Editing a minibinder against ribosomal protein uL10

The target was large ribosomal subunit protein uL10 from the Patescibacteria group.

Target sequence: MPKTKQQKTAVIDTLSKGLKEAKAVVFANFQGLTVVEAEELRNLCRTENIKVVAAKKTLVKKACEQAGYEVNPKEFEGGIATFYGVGDEVAPARIVNNFAKKHEIVKIFGGLLEGKFISADFVQSLATLPSKQELLAKLVSSLNAPVSGLVTVMSGNLRGFVRVLDAYKNSKASV

Starting binder sequence: GLAERLEGLSDEDRQIFFYTMFMALREEARRATSKEDARFWYRGMRRLLEFREDFPGESVDTLFRYLEVEAEAEEEAEEAQ

Backbone model:
């Protein structure tokens, strides 16, 4: 039995609210995953505080329209999982892309970044960016003390850092 | 100077510096409470990406696209007031 009107409205309202609050959103196919695979993906999302809502493309489209976002419906097929959170903007892309590498049935349709629709290839590119935690781990484990010290000094005076970048750029422009 | 200190780093260490500083500037841009401060921080991020000749990596293009999306969103939010 398909969802009732009340159930469809609840899904649309839940998604619309989440889309408005999220910094980044990923849309992907989830149809064809086994129950075990779907639970694995949901568990990965829980560890990063990423919400997952599965709905038909018509409900996802309506939720995006209700949130005031323009989406490209030609890229959406079948059942759509929407991945969103308010934390790390690249975490949804990273989790879904890494999972898709192991599970070919998962295809990324695209996403939202700062309320703007982004293509599937851009989502995949975002997935390759290092996380804040990964960068901090590399800094802590670095055998090269100069990079850690340089980051510390510059981070302590970010306005001064911007001024150094401006001065360097201006000196390269001088002839 | 900064360029000389960066020359002494490996390619990996320069990338770590680049990404860490980019993320720090972005956090300041997000916390900015005035249009002038936000523009200052976005300018800093653009300068850092233009300083890229010393920070090899395919991810720089992705960061430029990301920065452009953020800048457009900020402009539209201000106009929608």
């Amino acid at each position: 039995m398909p969802k009732t009107k009340q159930q469809k409205t609840a899904v649309i309202d839940t998604l619309s609210k989440g889309l408005k609050e999220a910094k980044a959103v990923v849309f992907a196919n989830f149809q064809g995953l086994t129950v075990v695979e779907a639970e694995e993906l949901r568990n990965l999302c829980r560890t990063e505080n990423i919400k997952v809502v599965a709905a038909k493309k018509t409900l996802v489209k309506k939720a995006c329209e209700q949130a005031g976002y323009e989406v490209n419906p030609k890229e959406f097929e079948g059942g759509i999982a929407t991945f969103y959170g308010v934390g790390d903007e690249v975490a949804p892309a990273r989790i879904v892309n890494n999972f898709a590498k192991k599970h070919e049935i998962v295809k990324i349709f695209g996403g939202l970044l700062e309320g703007k629709f982004i293509s599937a290839d851009f989502v995949q590119s975002l997935a390759t960016l290092p996380s804040k935690q990964e960068l901090l781990a590399k800094l802590v484990s670095s055998l090269n003390a100069p990079v850690s010290g340089l980051v510390t000094v510059m981070s302590g005076n970010l306005r001064g850092f911007v001024r150094v970048l401006d001065a360097y750029k201006n000196s390269k422009a001088s002839v | 100077g900064l360029a000389e200190r960066l020359e002494g780093l490996s390619d990996e260490d320069r990338q770590i510096f680049f990404y860490t500083m980019f993320m720090a500037l972005r956090e300041e841009a997000r916390r900015a409470t005035s249009k002038e401060d936000a523009r200052f921080w976005y300018r800093g991020m653009r300068r850092l990406l233009e300083f890229r000749e010393d920070f090899p990596g395919e991810s720089v293009d992705t960061l430029f696209r990301y920065l452009e999306v953020e800048a457009e969103a900020e402009e539209e939010a201000e106009e929608a007031q």

All structures and binding effects described here came from computation, not measurement.

The first design made F40N/R47W in helix 3 of the starting binder, the initial template. F40 had rested against target R159 and V162, while R47 lay along target L165 and K169 and formed a salt bridge with D166. The pair was predicted to be harmful. No reliable binding geometry emerged, so neither edit could be singled out.

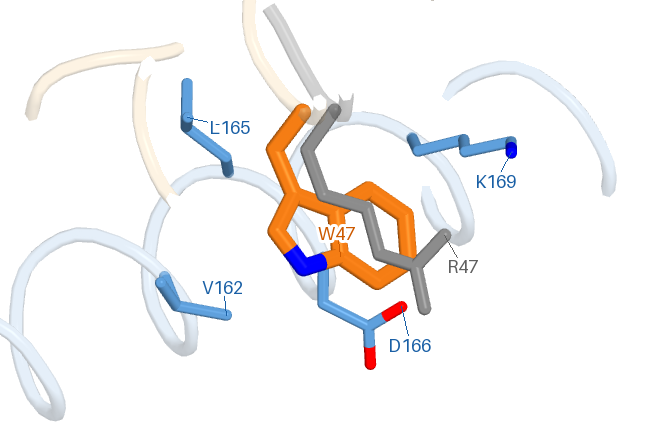
Binder edit R47W near target V162, L165, D166 and K169, with the old side chain gray, the new one orange and target residues blue. Here and below, any dashes link polar atoms that lie close in one sampled model; the discussion ignores those that don't recur across predictions.

Next came E12L/R47P/Y66F/V69L. E12 had grazed target K138, R47 paired with target D166, and Y66 and V69 met target L113. This design was predicted to be harmful. The hydrophobic contacts largely persisted, but the salt bridges from binder positions 43, 47 and 50 disappeared, suggesting that proline had distorted helix 3.

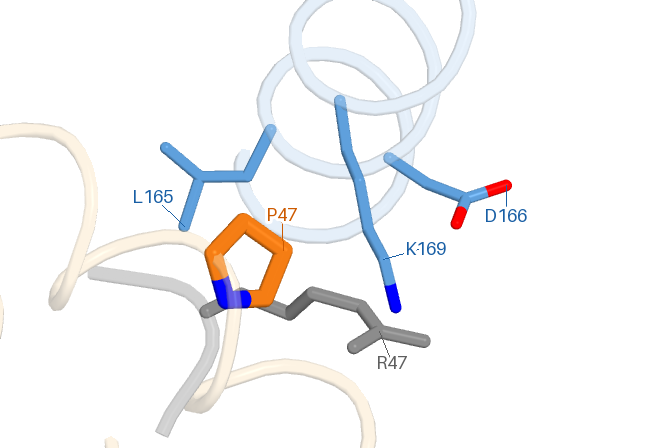
Binder edit R47P beside target L165, D166 and K169.

S59Q/Y66L altered helix 4, where S59 had only brushed target T128 and L129 and Y66 lay against target L113. Predicted to be helpful, it became the template. Q59 formed a hydrogen bond to the backbone of target T128, and L66 retained its predecessor's contact. Glutamine's longer reach may have contributed, although the edits were not separated.

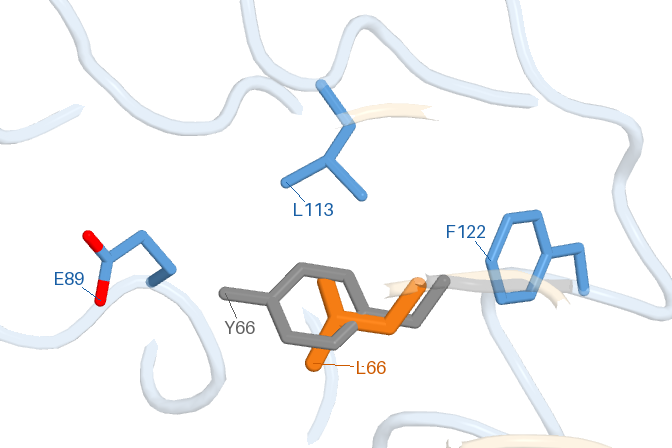
Binder edit Y66L with target E89, L113 and F122.

R5M/R65P replaced two arginines: R5 in helix 1 touched target L150, and R65 in helix 4 touched target F122 and paired with D121. The prediction was strongly harmful. Both replacements kept the nonpolar contacts, but the salt bridge was gone. Proline, which lacks a backbone hydrogen-bond donor, probably also strained the helix.

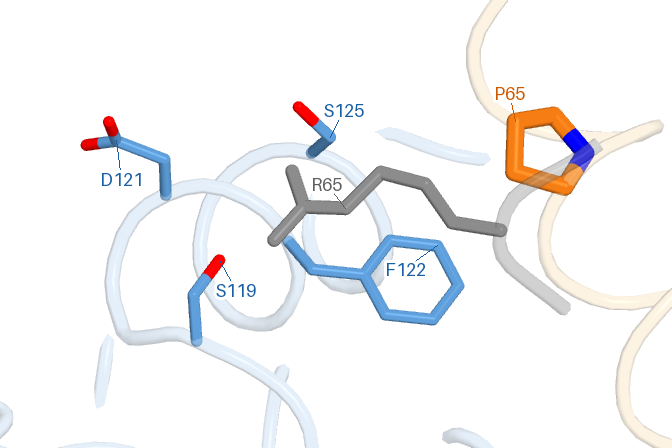
Binder edit R65P near target S119, D121, F122 and S125.

M21Y/E50D/F51S/L63V spanned three helices. M21 had nestled among target V151, M154 and F161, and F51 against target L165 and Y168; E50 skimmed target K169, and L63 met target L129. Together the edits were predicted to be very harmful. The binder could not be placed reliably, perhaps because tyrosine crowded one hydrophobic patch while serine uncovered another.

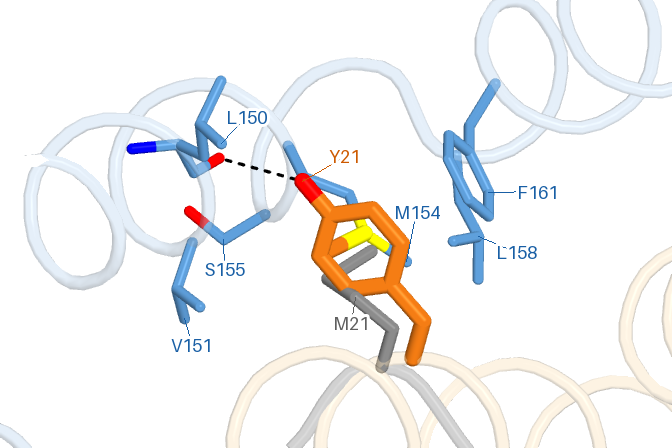
Binder edit M21Y among target V151, M154, L158 and F161.

In E72S/A73P, near the end of helix 4, the old glutamate had paired with target K116 and the alanine had grazed target E114. The combination was predicted to be harmless, with no clear gain, and the template stayed. Neither new residue held a steady contact, and binder E76 also lost its bridge to target K116, suggesting that this edge contributed little.

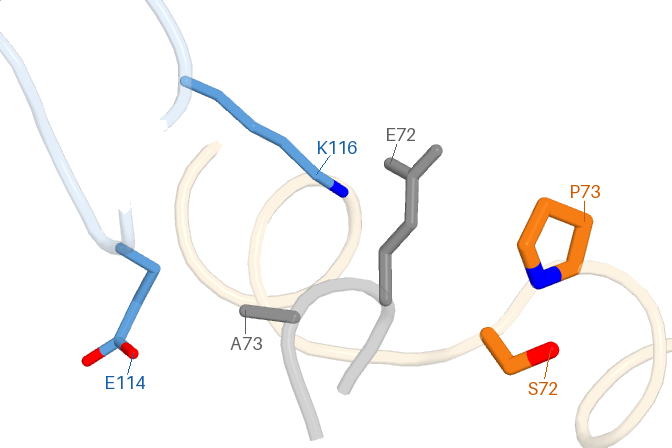
Binder edits E72S/A73P opposite target E114 and K116.

R65A/E72F changed the residues that formed salt bridges with target D121 and K116, respectively. It was predicted to be harmful. A65 still touched target F122, whereas F72 found no lasting partner. Because losing E72 had been tolerated earlier, R65A seemed the likelier cause, though a cost from phenylalanine could not be excluded.

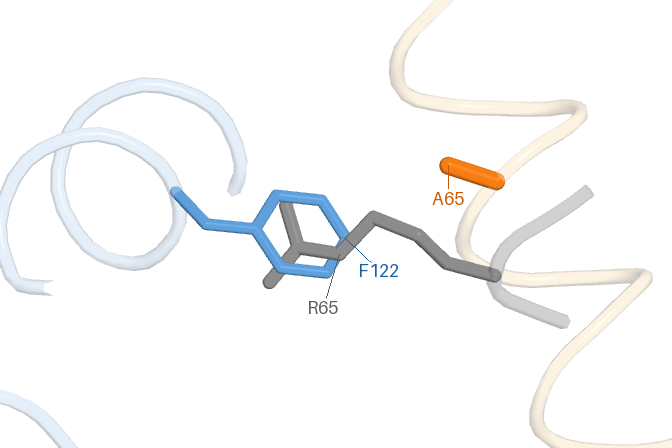
Binder edit R65A beside target F122, with the old binder laid onto the new pose.

I16S/E28D/E53P/E72Y followed. In helix 2, I16 had contacted target K138 and L139, and E28 target L158; E53 and E72 paired with target K172 and K116, respectively. This set was predicted to be severely harmful. It yielded no dependable complex, plausibly because it removed a hydrophobic anchor and put proline into helix 3.

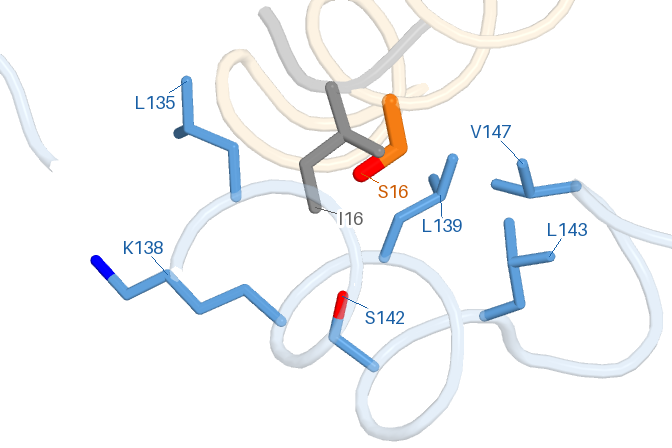
Binder edit I16S near target L135, K138, L139 and V147.

Before L6T/D13V/R47E/L48I, L6 had brushed target L150, D13 met target V147, R47 paired with target D166, and L48 touched target L165. The predicted effect was very harmful. Contacts at binder positions 6 and 13 faded, I48 shifted to target F161, and E47 sat close to target D166. Exchanging attraction for repulsion there likely explained part of the decline.

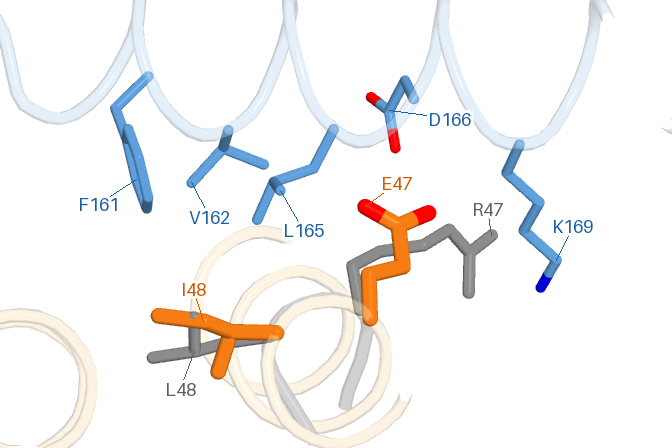
Binder edits R47E/L48I with target F161, L165, D166 and K169.

The next design was A24Q/D37E/Y42L/E70Q. A24 had touched target L158, D37 paired with target R159, Y42 had no stable target partner, and E70 lay near the acidic target residues E89 and E114. These edits were predicted to be helpful, and all entered the template. Q24 added a hydrogen bond to target S155, E37 kept the salt bridge, L42 stayed off the interface, and Q70 touched target E114 without repulsion. The added bond and the charge relief were both plausible contributors.

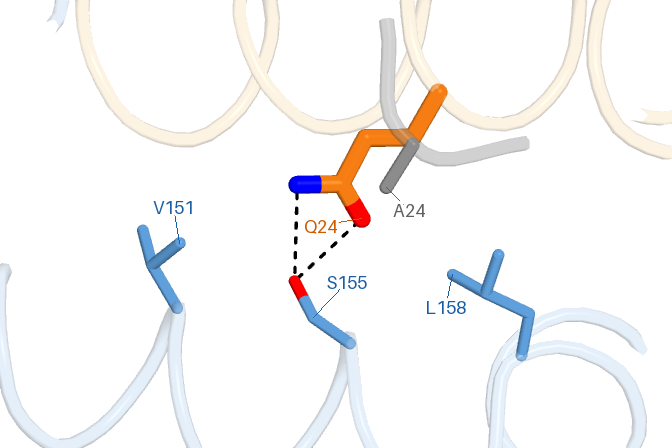
Binder edit A24Q beside target V151, S155 and L158.

T20V/W41D replaced a threonine that skimmed target L135, L139 and V151, and a helix 3 tryptophan that covered target L158, R159 and V162. It was predicted to be highly harmful. V20 settled more closely against its neighbours, but D41 made no steady contact. Loss of the broad aromatic surface probably outweighed any benefit from valine.

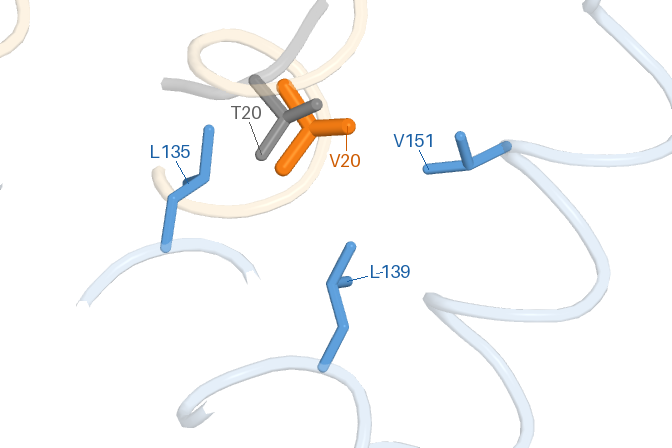
Binder edit T20V among target L135, L139 and V151.

L6P/R47Y revisited the leucine at the edge of target L150 and the arginine that met target L165 and D166. The prediction for this pair was harmful. Y47 hydrogen-bonded to target D166, while P6 touched target L150 as binder L2 and R5 lost it. Either a disturbed helix 1 or the missing charge pair could have been responsible.

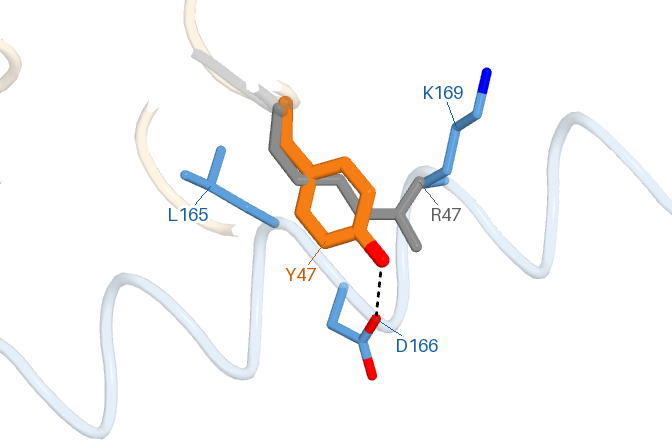
Binder edit R47Y facing target L165, D166 and K169.

In Q24S/T62W, the glutamine had bonded to target S155 and the threonine had fitted against target S125, L126 and L129. The design was predicted to be strongly harmful. S24 lost the hydrogen bond, and W62 retained only target S125. Serine was presumably too short for its site, and tryptophan too bulky.

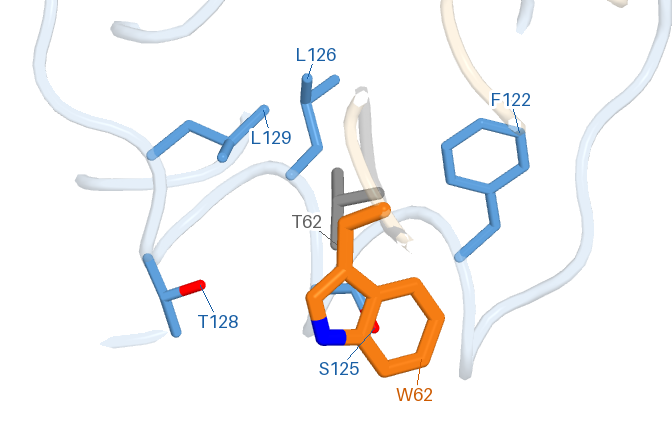
Binder edit T62W near target F122, S125, L126 and L129.

F17M/R65G changed a helix 2 ring lying across target L150, V151, M154 and F161, along with the arginine beside target D121 and F122. These edits were predicted to be harmful. M17 reached only target V151, and G65 scarcely met target F122. Reduced hydrophobic coverage, the lost salt bridge and glycine's flexibility could each have mattered.

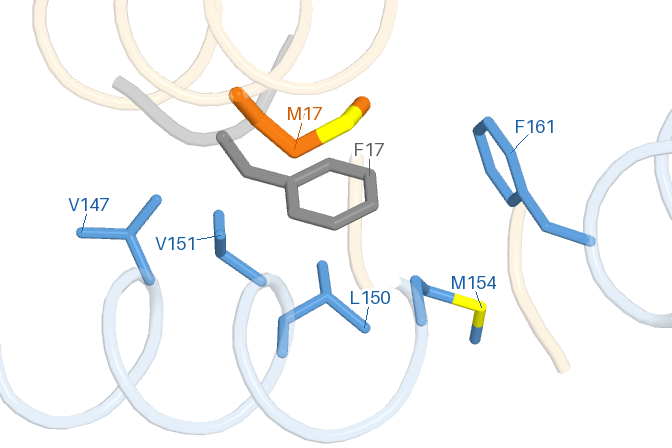
Binder edit F17M among target L150, V151, M154 and F161.

Y19R/Q59R replaced residues that hydrogen-bonded to the target backbone, at P130 and T128 respectively, and that both touched target L129. It was predicted to be very harmful. The binder shifted, and neither arginine held a contact, suggesting that attachments around this target loop helped to position it.

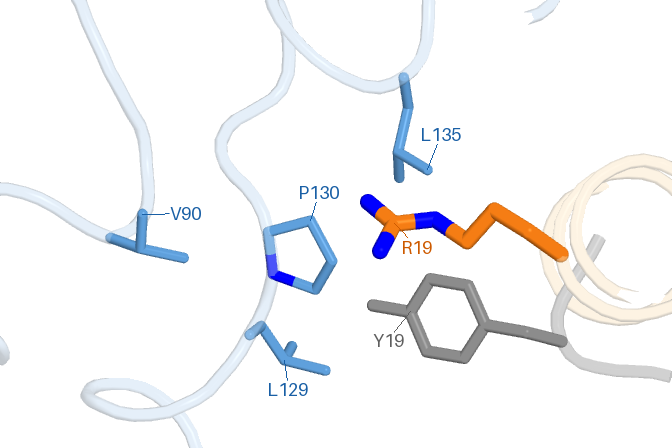
Binder edit Y19R near target V90, L129, P130 and L135.

In F17L/M21V/R30Y/Q70K, the original F17 and M21 had shared target V151, M154 and F161, R30 paired with target E89 and E114, and Q70 touched target E114. The combination was predicted to be severely harmful. Y30 hydrogen-bonded to target E89 and K70 paired with target E114, but L17 lost target F161 and V21 lost target V151. The new polar contacts apparently could not offset thinner hydrophobic coverage and the loss of arginine salt bridges.

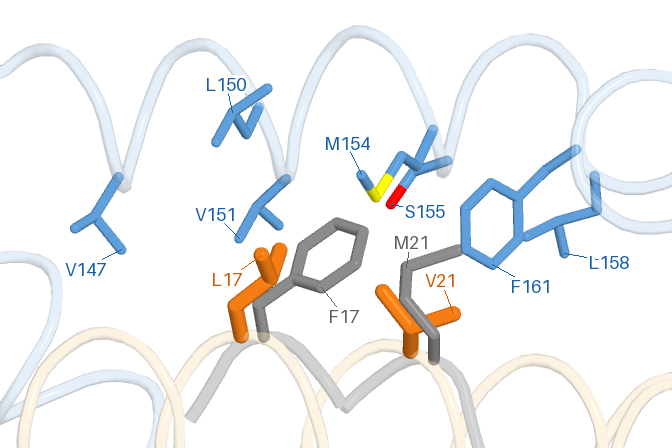
Binder edits F17L/M21V with target L150, V151, M154 and F161.

Y19R/E50D changed the tyrosine that met target L129, P130 and L135 and the glutamate paired with target K169. This design was predicted to be helpful and became the template. R19 kept the backbone bond to target P130 and the contact with L135, and D50 kept the salt bridge; these contacts did not explain the gain. Both edits had appeared in harmful combinations, and the contrast with Y19R/Q59R implicated Q59R in that earlier result.

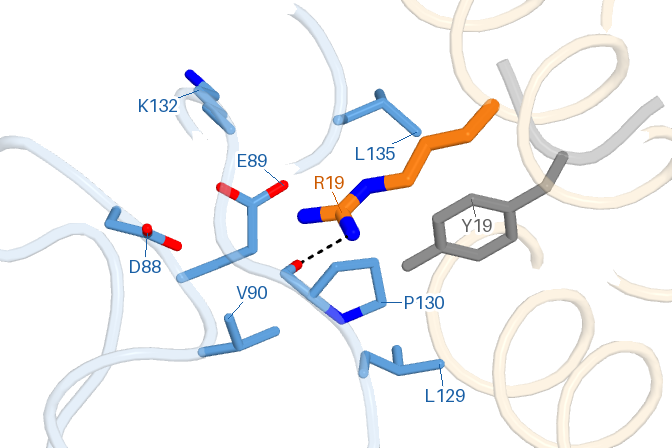
Binder edit Y19R with target D88, E89, P130, K132 and L135.

W41V/V69E altered the tryptophan over target L158, R159 and V162 and the valine against target L113, E114 and F122. The predicted outcome was highly harmful. No trustworthy arrangement was obtained. Valine may have been too small to replace the ring, and glutamate may have been poorly suited to a largely nonpolar site beside target E114.

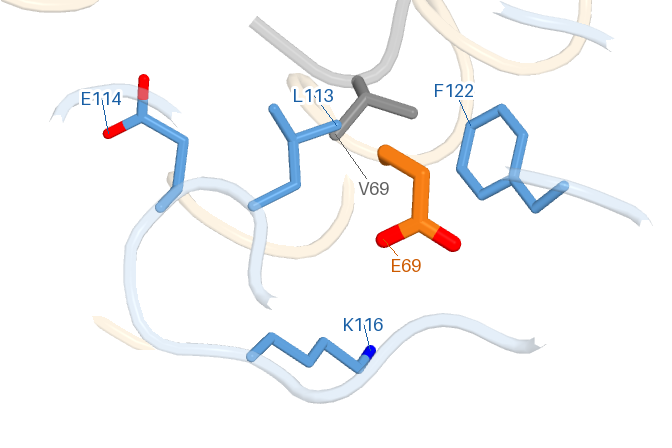
Binder edit V69E near target L113, E114, K116 and F122.

The best design overall carried Y19R/A24Q/D37E/Y42L/E50D/S59Q/Y66L/E70Q. It was predicted to bind far better than the starting binder, and its interface was modelled with confidence.

Final binder sequence: GLAERLEGLSDEDRQIFFRTMFMQLREEARRATSKEEARFWLRGMRRLLDFREDFPGEQVDTLFRLLEVQAEAEEEAEEAQ

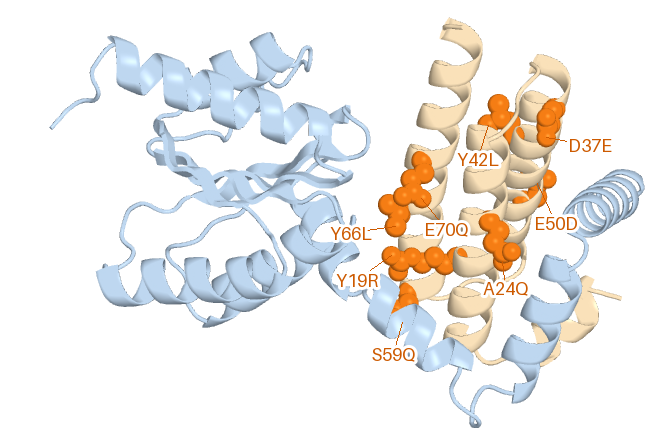
The final complex, with the target pale blue, the binder pale orange and side chains that differ from the start as orange spheres.

Taken together, the predictions favored broad hydrophobic coverage of the target's helical surface from L135 to Y168, supplied by binder I16, F17, M21, F40, W41, L48 and F51. On helix 4, they favored compact side chains at binder T62, L66 and V69 against target L113 and the stretch from F122 to L129, with arginine retained at position 65. Because every design combined edits, these preferences remained inferences.

Around that core, the predictions favored polar side chains long enough to hydrogen-bond: binder R19 and Q59 to the backbone of target P130 and T128, and binder Q24 to target S155. They also favored complementary charges, with binder R43 and R47 facing target D166, acidic binder residues 37 and 50 facing target R159 and K169, and neutral Q70 beside target E89 and E114. Binder positions 72 and 73 tolerated some change. The features to avoid were shrunken hydrophobic anchors, a bulky ring at binder position 21 or 62, acidic residues beside target D166 or E114, and proline within the main contacting stretches of the helices.